# Antibody Fv designs against a 2Fe-2S ferredoxin-type domain-containing protein

Target sequence: MASHKVTLRLSQGIQVPFHSELHSCLLEALEDSRIPAEYQCREGYCGSCRVTLLKGKVGYKQHPLAFIQQGEILPCCCHPLSDIEIA

Starting Fv, numbered sequentially along each chain: VH: EVQLVQSGAEVKKPGDSLKISCKGSGYTFTSYDIGWVRQKPGKGLEWMGIIDTDDSETRYSPSSLGQVSISVDKSISTAYLQWSSLKASDTAMYYCARDRDENGVSWYADAFDYWGQGTLVTVSS VL: QSVLTQPPSVSAAPGQKVTISCSGSNSDDLMDYFSWYQQLPETAPKLLIYENDKRLSGIPDRFSGSKSGTSATLGITGLQTGDEADYYCGTIDIKQTTVVFGTGTKVTVL

In silico complex, binder last:
Amino acid sequence: MASHKVTLRLSQGIQVPFHSELHSCLLEALEDSRIPAEYQCREGYCGSCRVTLLKGKVGYKQHPLAFIQQGEILPCCCHPLSDIEIA
Amino acid sequence: EVQLVQSGAEVKKPGDSLKISCKGSGYTFTSYDIGWVRQKPGKGLEWMGIIDTDDSETRYSPSSLGQVSISVDKSISTAYLQWSSLKASDTAMYYCARDRDENGVSWYADAFDYWGQGTLVTVSS
Amino acid sequence: QSVLTQPPSVSAAPGQKVTISCSGSNSDDLMDYFSWYQQLPETAPKLLIYENDKRLSGIPDRFSGSKSGTSATLGITGLQTGDEADYYCGTIDIKQTTVVFGTGTKVTVL
């Protein structure tokens, strides 16, 4: 199982741990670290949770239904594949 | 044109150290990850690991972790795969490959769009 | 432990179509984006398809990718003798953050 650092650019670079054995998606890791996050569906079809990926990579178990522009990710359904930085 | 040029074939004995290289050219080297893939004689492709060429963050397959070292010298656009003590089971073709997804731009699965020509490593007594 | 299973071999006459399946033993741990590689004899692998169905620039449109449910498929139409090669699918195991290649399929042109 993998662990990754999540750096929050807009929170002065605070780093949040992601652990694949504990978190089923990025949003769960943010919630465990008590980071406020926007969401409605939590399943990738509404897009309310989207943030900007500045560095690193994420993956999806299922292709999200919401439209995603280049540089956007959906924390509610994505998994860090490396250390990442988001804004 | 994008190229990955690997160091030449090696014939070694068990216990030898070895460092093989992969030099990238024709693109911004530090914008793309480099992966290492081995292919044992008559077998399929096996991913060994990948390195972020800008900050040296490295991921390894379970079978490669603690067995090999992946590194980069970004001043000369070169990635390395290194063993401290080779085994006969390390006999394989080793490829370096570039991840097509530019860092911070993509959220897709890794796919390797350019490959080196391969380095054959033969380890025998 | 995620394994991407492919048929060991497929064959067809020139001009015909072959398809190659790729499915994971533990699909819940796999990313929903597959790639396909061709390895001609004595050469490095070559990327054909990424993101399930997108052809890399320069790849003929007789190579196509698709995904249905938990299974990815490479199709080759208008089969030519130069297509005789080994073919591998690839994806990510999300839990381990590792790249996984398929077991490989040898295409023989009769």

All structures and binding changes here were computed from models of the complex, and none was measured.

## The heavy-chain loops and CDR-L1

Bearing VH D55P, VH Y108Q and VL L30P, the first mutant was predicted to bind far less strongly than the starting design. VH D55 had formed a salt bridge with target K55, while VH Y108 and VL L30 only grazed target V58 and K61, respectively. No reliable pose emerged, so new contacts could not be read. The prolines may have distorted their loops.

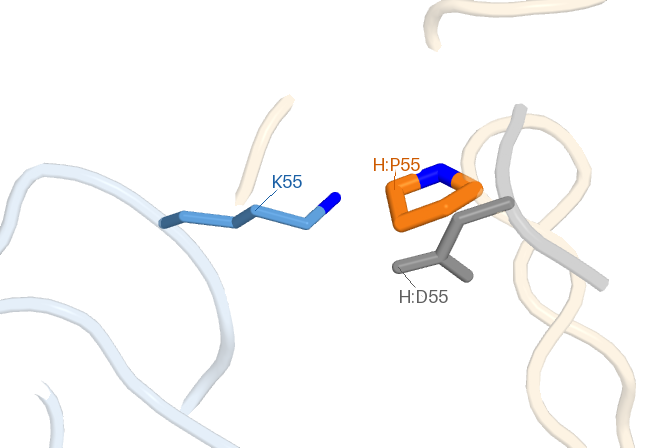
VH D55P near target K55, overlaid on the parent's pose, with the old side chain gray, the new one orange and target residues blue. The close-ups each come from a single predicted structure, whose polar contacts are dashed; the description keeps to bonds found in a majority of the models.

The binder was next altered by VH S106T, VH W107V and VL D32E. Its predicted grip was tightened, and this mutant became the parent. VH W107 had lain against target Y60 and I68, and the smaller valine kept only Y60. VH T106, like the serine, made only glancing contacts. VL E32 retained the backbone hydrogen bond to target K61 and the packing on Q62. The contacts did not explain the gain, though the bulky tryptophan was evidently dispensable.

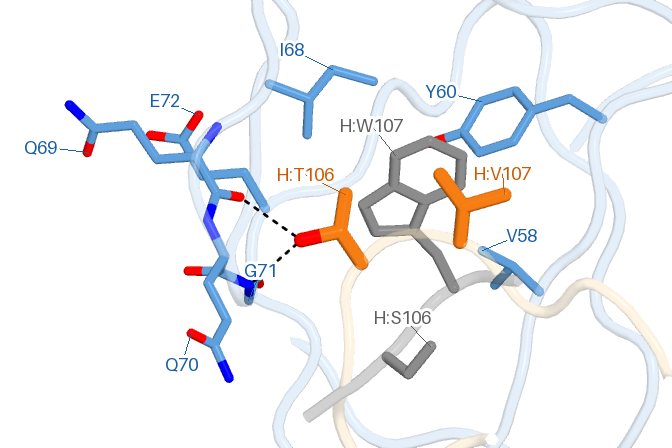
VH W107V and S106T beside target V58, Y60 and I68 to E72.

According to the prediction, the mutant with VH T106I, VL I94R and VL T97E bound far worse than the parent. VH I106 gained packing on target Y60 and I73, VL R94 stayed against target H79, and VL E97 added a hydrogen bond to target H4. However, VL K95 lost its backbone hydrogen bond to target A2 and its packing on S20. The long, charged newcomers may have unseated CDR-L3.

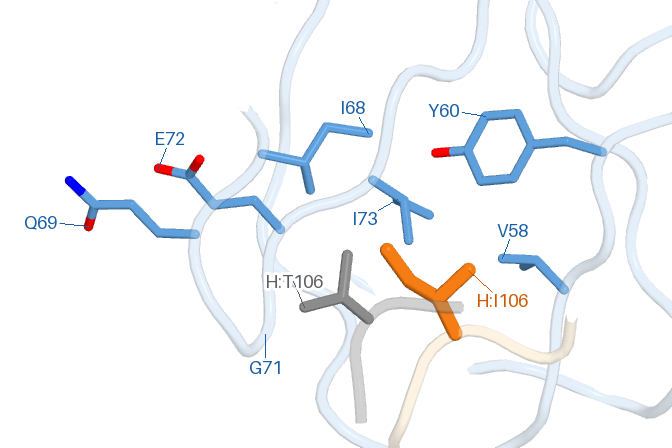
VH T106I with target Y60, I73 and their neighbours.

With VH N103G, VL Y33F and VL T97S, the binder was predicted to bind more strongly, and all three changes were carried forward. VL F33 lost the tyrosine's hydrogen bonds to target H63 but still packed on Y60, Q62 and H63, suggesting that the ring mattered more than the hydroxyl. VL S97 kept target L81 and traded packing on A2 and H4 for a hydrogen bond to H4. VH G103 gave up only a faint contact with target K57.

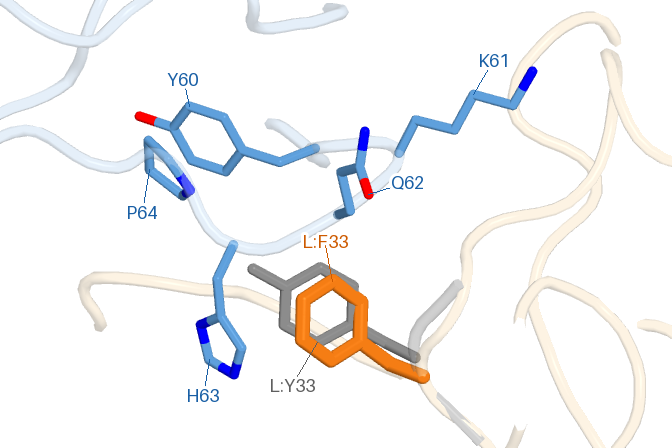
VL Y33F alongside target Y60 to P64.

VH E102D and VL I94L came next. They tightened the modelled grip, giving a new parent. VL I94 had packed only on target H79, whereas leucine, branching farther from the backbone, also reached G59 and K61. VH residue 102 had no stable contact in either form, but the surroundings rearranged. VH D101 replaced VH D33 and D99 as the salt-bridge partner of target K57, VH T106 settled against target Q69 and Q70, and VL D28 lost a salt bridge to target K61. Either change could have contributed.

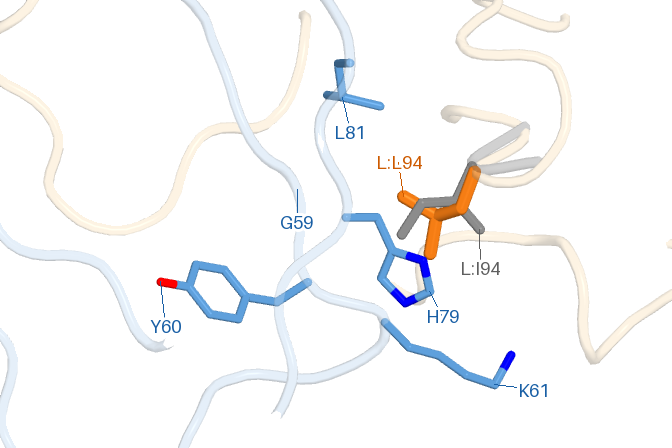
VL I94L among target G59, Y60, K61, H79 and L81.

## Around target K55, K57 and K61

The mutant combining VH D55E, VH E57D and VL D29E was predicted to bind about as well as the parent, which was retained. VH E55 lost the salt bridge to target K55. VH D57 lost the hydrogen bond to the backbone of target D83, but also escaped that residue's like charge, so the effects may have offset each other. VL residue 29 made no lasting contact before or after.

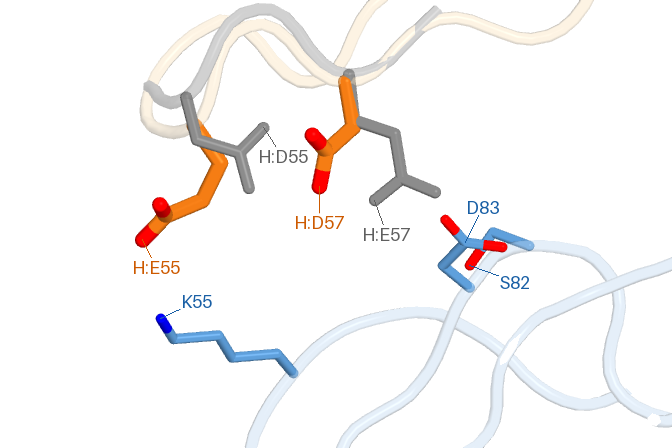
VH D55E and E57D facing target K55, S82 and D83.

Bearing VH D33E and VL D29E, the binder had essentially unchanged predicted strength, and neither change was kept. VH residue 33 only brushed target K57 with either acid, and VL E29 again found no partner. Lengthening these peripheral side chains apparently offered little.

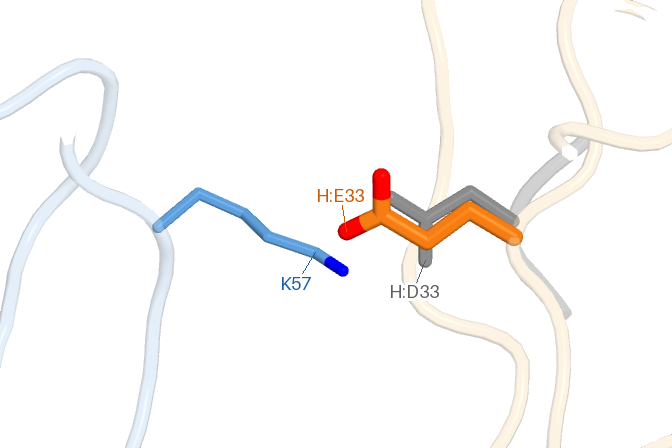
VH D33E near target K57.

The parent was then altered by VH E57K, VH G104L and VL L94P. Its computed grip was greatly loosened. VH K57 turned the like-charge pairing with target D83 into a salt bridge, and VH L104 gained a backbone hydrogen bond to target Q70. But VL P94 kept only target H79, losing G59 and K61, while VL S27 and L30 lost their backbone hydrogen bonds to K61. VH T106 also left target Q70. Disruption around K61 plausibly outweighed the new charge pair.

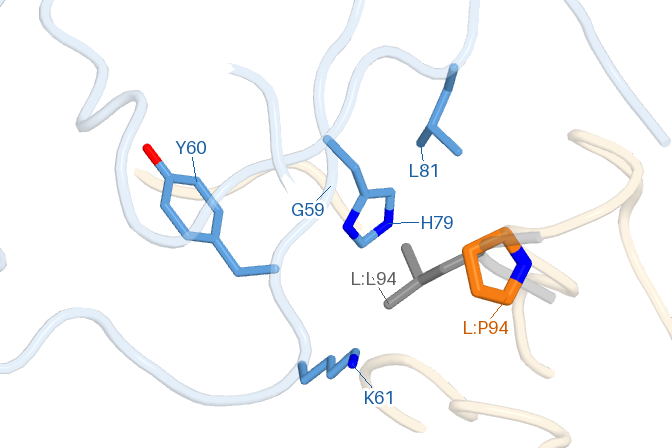
VL L94P with target G59 to K61, H79 and L81.

In the prediction, the mutant carrying VH D101E, VH V107G and VL E32V bound worse than the parent. VL E32 had held target K61 by both a salt bridge and a backbone hydrogen bond, but valine merely packed on it. VH G107 lost the packing that valine by then made on target H63 and P64, and VH E101 lost target K57. The pose shifted, with VH D33 and D52 taking up K57 while CDR-H2 lost bonds to target K55 and L81.

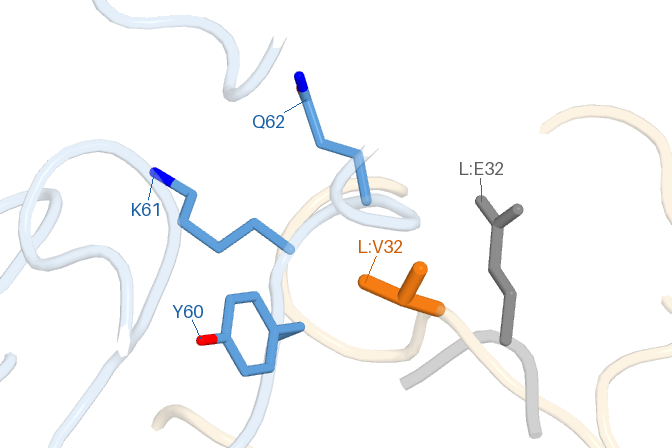
VL E32V beside target Y60, K61 and Q62.

## CDR-H3, CDR-L3 and the surface around target L81

With VH T106I, VH V107I and VL S97N, the binder was expected to bind less strongly. Each larger residue added a contact: VH I106 with target I68, VH I107 with target Y60, and VL N97 with the backbone of target L81. Meanwhile, VH R59 left target S82, VL L94 left target G59, and VH D101 ceded target K57 to VH D33. The extra bulk may have displaced better-placed neighbours.

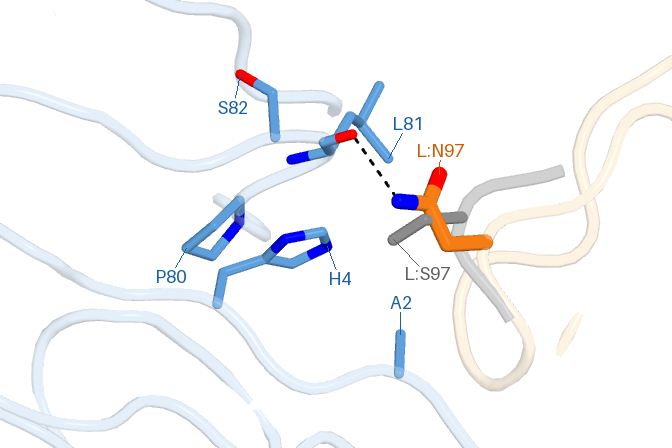
VL S97N among target A2, H4 and P80 to S82.

Another mutant introduced VH D33S, VH G104F and VL S97K. The predicted grip was much weakened, and the model found no dependable pose. In the parent, VH D33 and G104 had only skimmed target K57 and Q70, respectively, while VL S97 sat against target H4 and L81. Lysine may have been too long for that site, or phenylalanine may have constrained a loop that needed glycine.

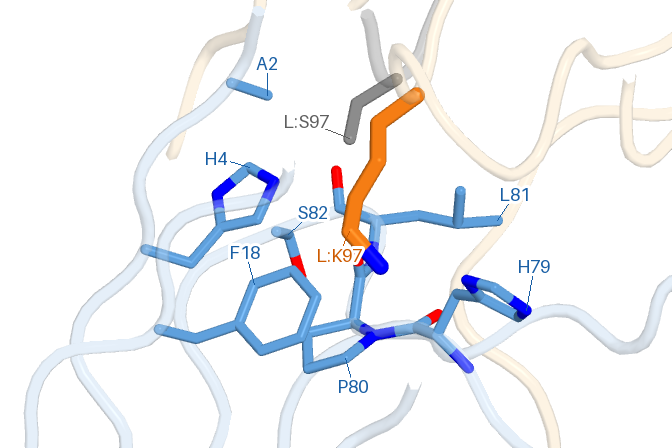
VL S97K overlaid on the parent's pose, near target A2, H4, F18 and H79 to S82.

According to the model, the mutant with VH Y108H, VL L30Y and VL E32Q bound far worse than the parent. VH Y108 had spanned target K57 and L81, whereas histidine lost L81 and gained a backbone hydrogen bond to V58. VL Y30 exchanged its backbone hydrogen bond to target K61 for packing on K61 and H79. Neutral VL Q32 kept only packing on K61, and CDR-H2 again lost bonds to target K55 and L81. As with valine at VL 32, losing the acid may have loosened the hold on K61.

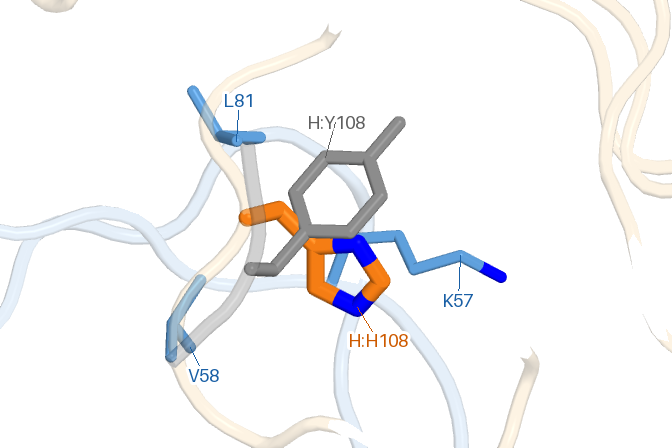
VH Y108H with target K57, V58 and L81.

Bearing VH D55L, VH Y108W and VL S97E, the binder was predicted to bind far less strongly. VH L55 no longer engaged target K55, although VH W108 preserved the tyrosine's packing. VL E97 kept the hydrogen bond to target H4 and added packing on A2 and H4, but VH R59 lost its hold on target L81 and S82. Larger residues around L81 may have crowded out that arginine.

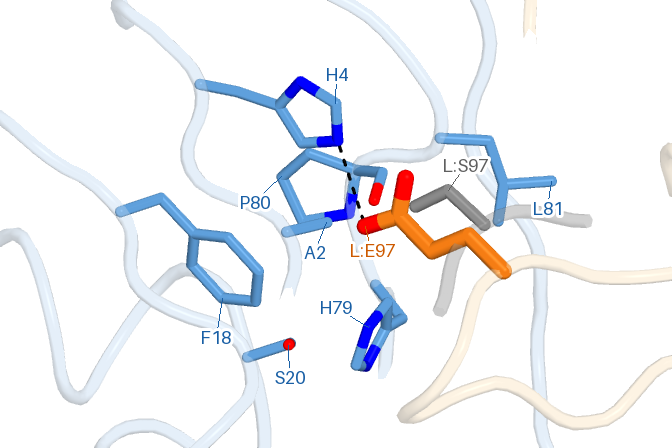
VL S97E near target A2, H4, S20 and L81.

## The light-chain loops and target G59 to P64

The binder was altered by VH D101E, VH V107L and VL E32D, and its modelled grip was loosened. VL D32 retained the glutamate's contacts and added a hydrogen bond to target Q62, so the cost more likely lay in CDR-H3. There, VH E101 again lost target K57, which passed to VH D33 and D99. VH L107 moved from target H63 and P64 to Y60, and VH T106 lost target Q69 and Q70. VH R59 also stopped packing on target L81.

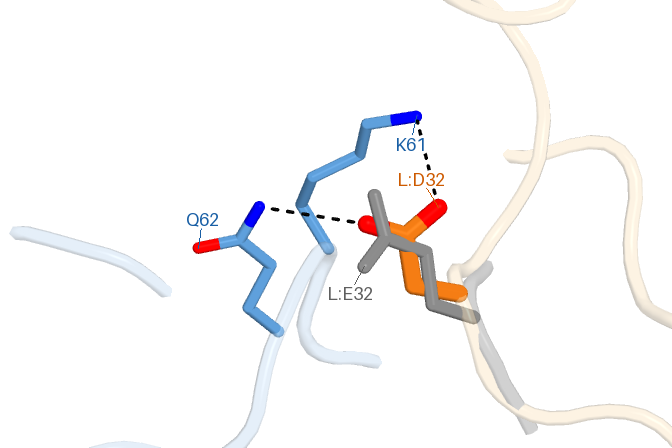
VL E32D beside target K61 and Q62.

The prediction for VL D28F, L94Y and S97Y was far worse binding than the parent's, with no trustworthy pose. VL D28 had been only marginally in contact with target K61, but VL L94 and S97 had fitted against target H79 and L81, respectively. Aromatic rings were probably too bulky for those CDR-L3 sites, though the changes were not tested separately.

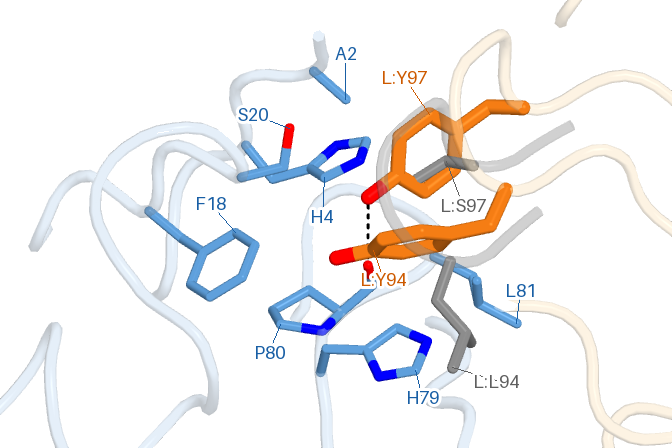
VL L94Y and S97Y overlaid on the parent's pose, near target A2, H4, H79 and L81.

With VH D33R, VH D55N and VL F33L, the binder was predicted to bind less strongly. VL F33 had packed on target Q62 and H63, but leucine made no stable contact, consistent with a need for a flat ring. VH N55 lost the salt bridge to target K55, and VH R33 brought a like charge near target K57, though it hardly touched it. VH R59 also lost its packing on target L81 and S82.

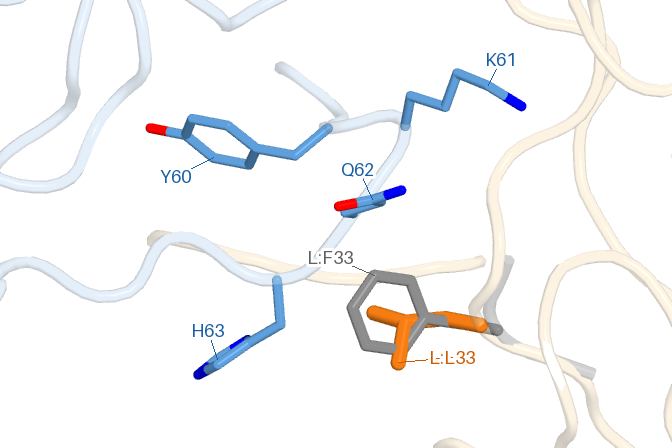
VL F33L alongside target Y60 to H63.

## What the target favored

The best design was the fifth mutant, which had accumulated VH E102D, N103G, S106T and W107V, and VL D32E, Y33F, I94L and T97S. It was predicted to bind far better than the starting design, with a confidently modelled interface.

Its sequence: VH: EVQLVQSGAEVKKPGDSLKISCKGSGYTFTSYDIGWVRQKPGKGLEWMGIIDTDDSETRYSPSSLGQVSISVDKSISTAYLQWSSLKASDTAMYYCARDRDDGGVTVYADAFDYWGQGTLVTVSS VL: QSVLTQPPSVSAAPGQKVTISCSGSNSDDLMEFFSWYQQLPETAPKLLIYENDKRLSGIPDRFSGSKSGTSATLGITGLQTGDEADYYCGTIDLKQSTVVFGTGTKVTVL

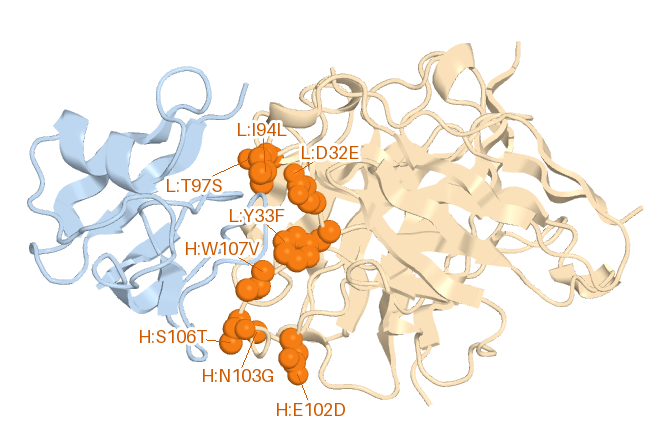
The final complex, with the target pale blue, the binder pale orange and side chains that differ from the start as orange spheres.

Since changes always came in groups, single-position preferences remain inferences. The predictions favored an acid at VL 32 to meet target K61, supported by CDR-L1 backbone hydrogen bonds, and an aromatic ring at VL 33 against target Q62 and H63. In CDR-L3, they favored leucine at VL 94 against target G59, K61 and H79, and a small serine at VL 97 between target H4 and L81, with VL K95 holding the target's N terminus.

In the heavy chain, they favored aspartate at VH 101 for target K57, threonine at VH 106 against target Q69 and Q70, valine at VH 107 on target H63 and P64, and tyrosine at VH 108 across target K57 and L81. Either acid at VH 55 was tolerated, even without the salt bridge to target K55. Contacts from VH R59 to target L81 and S82 were often lost in mutants predicted to be weaker.

The predictions disfavored every combination that introduced a proline, removed the acid at VL 32 or VH 55, enlarged VH G104, or put anything larger than threonine at VL 97. Contacts gained through extra bulk often came at the expense of established ones nearby.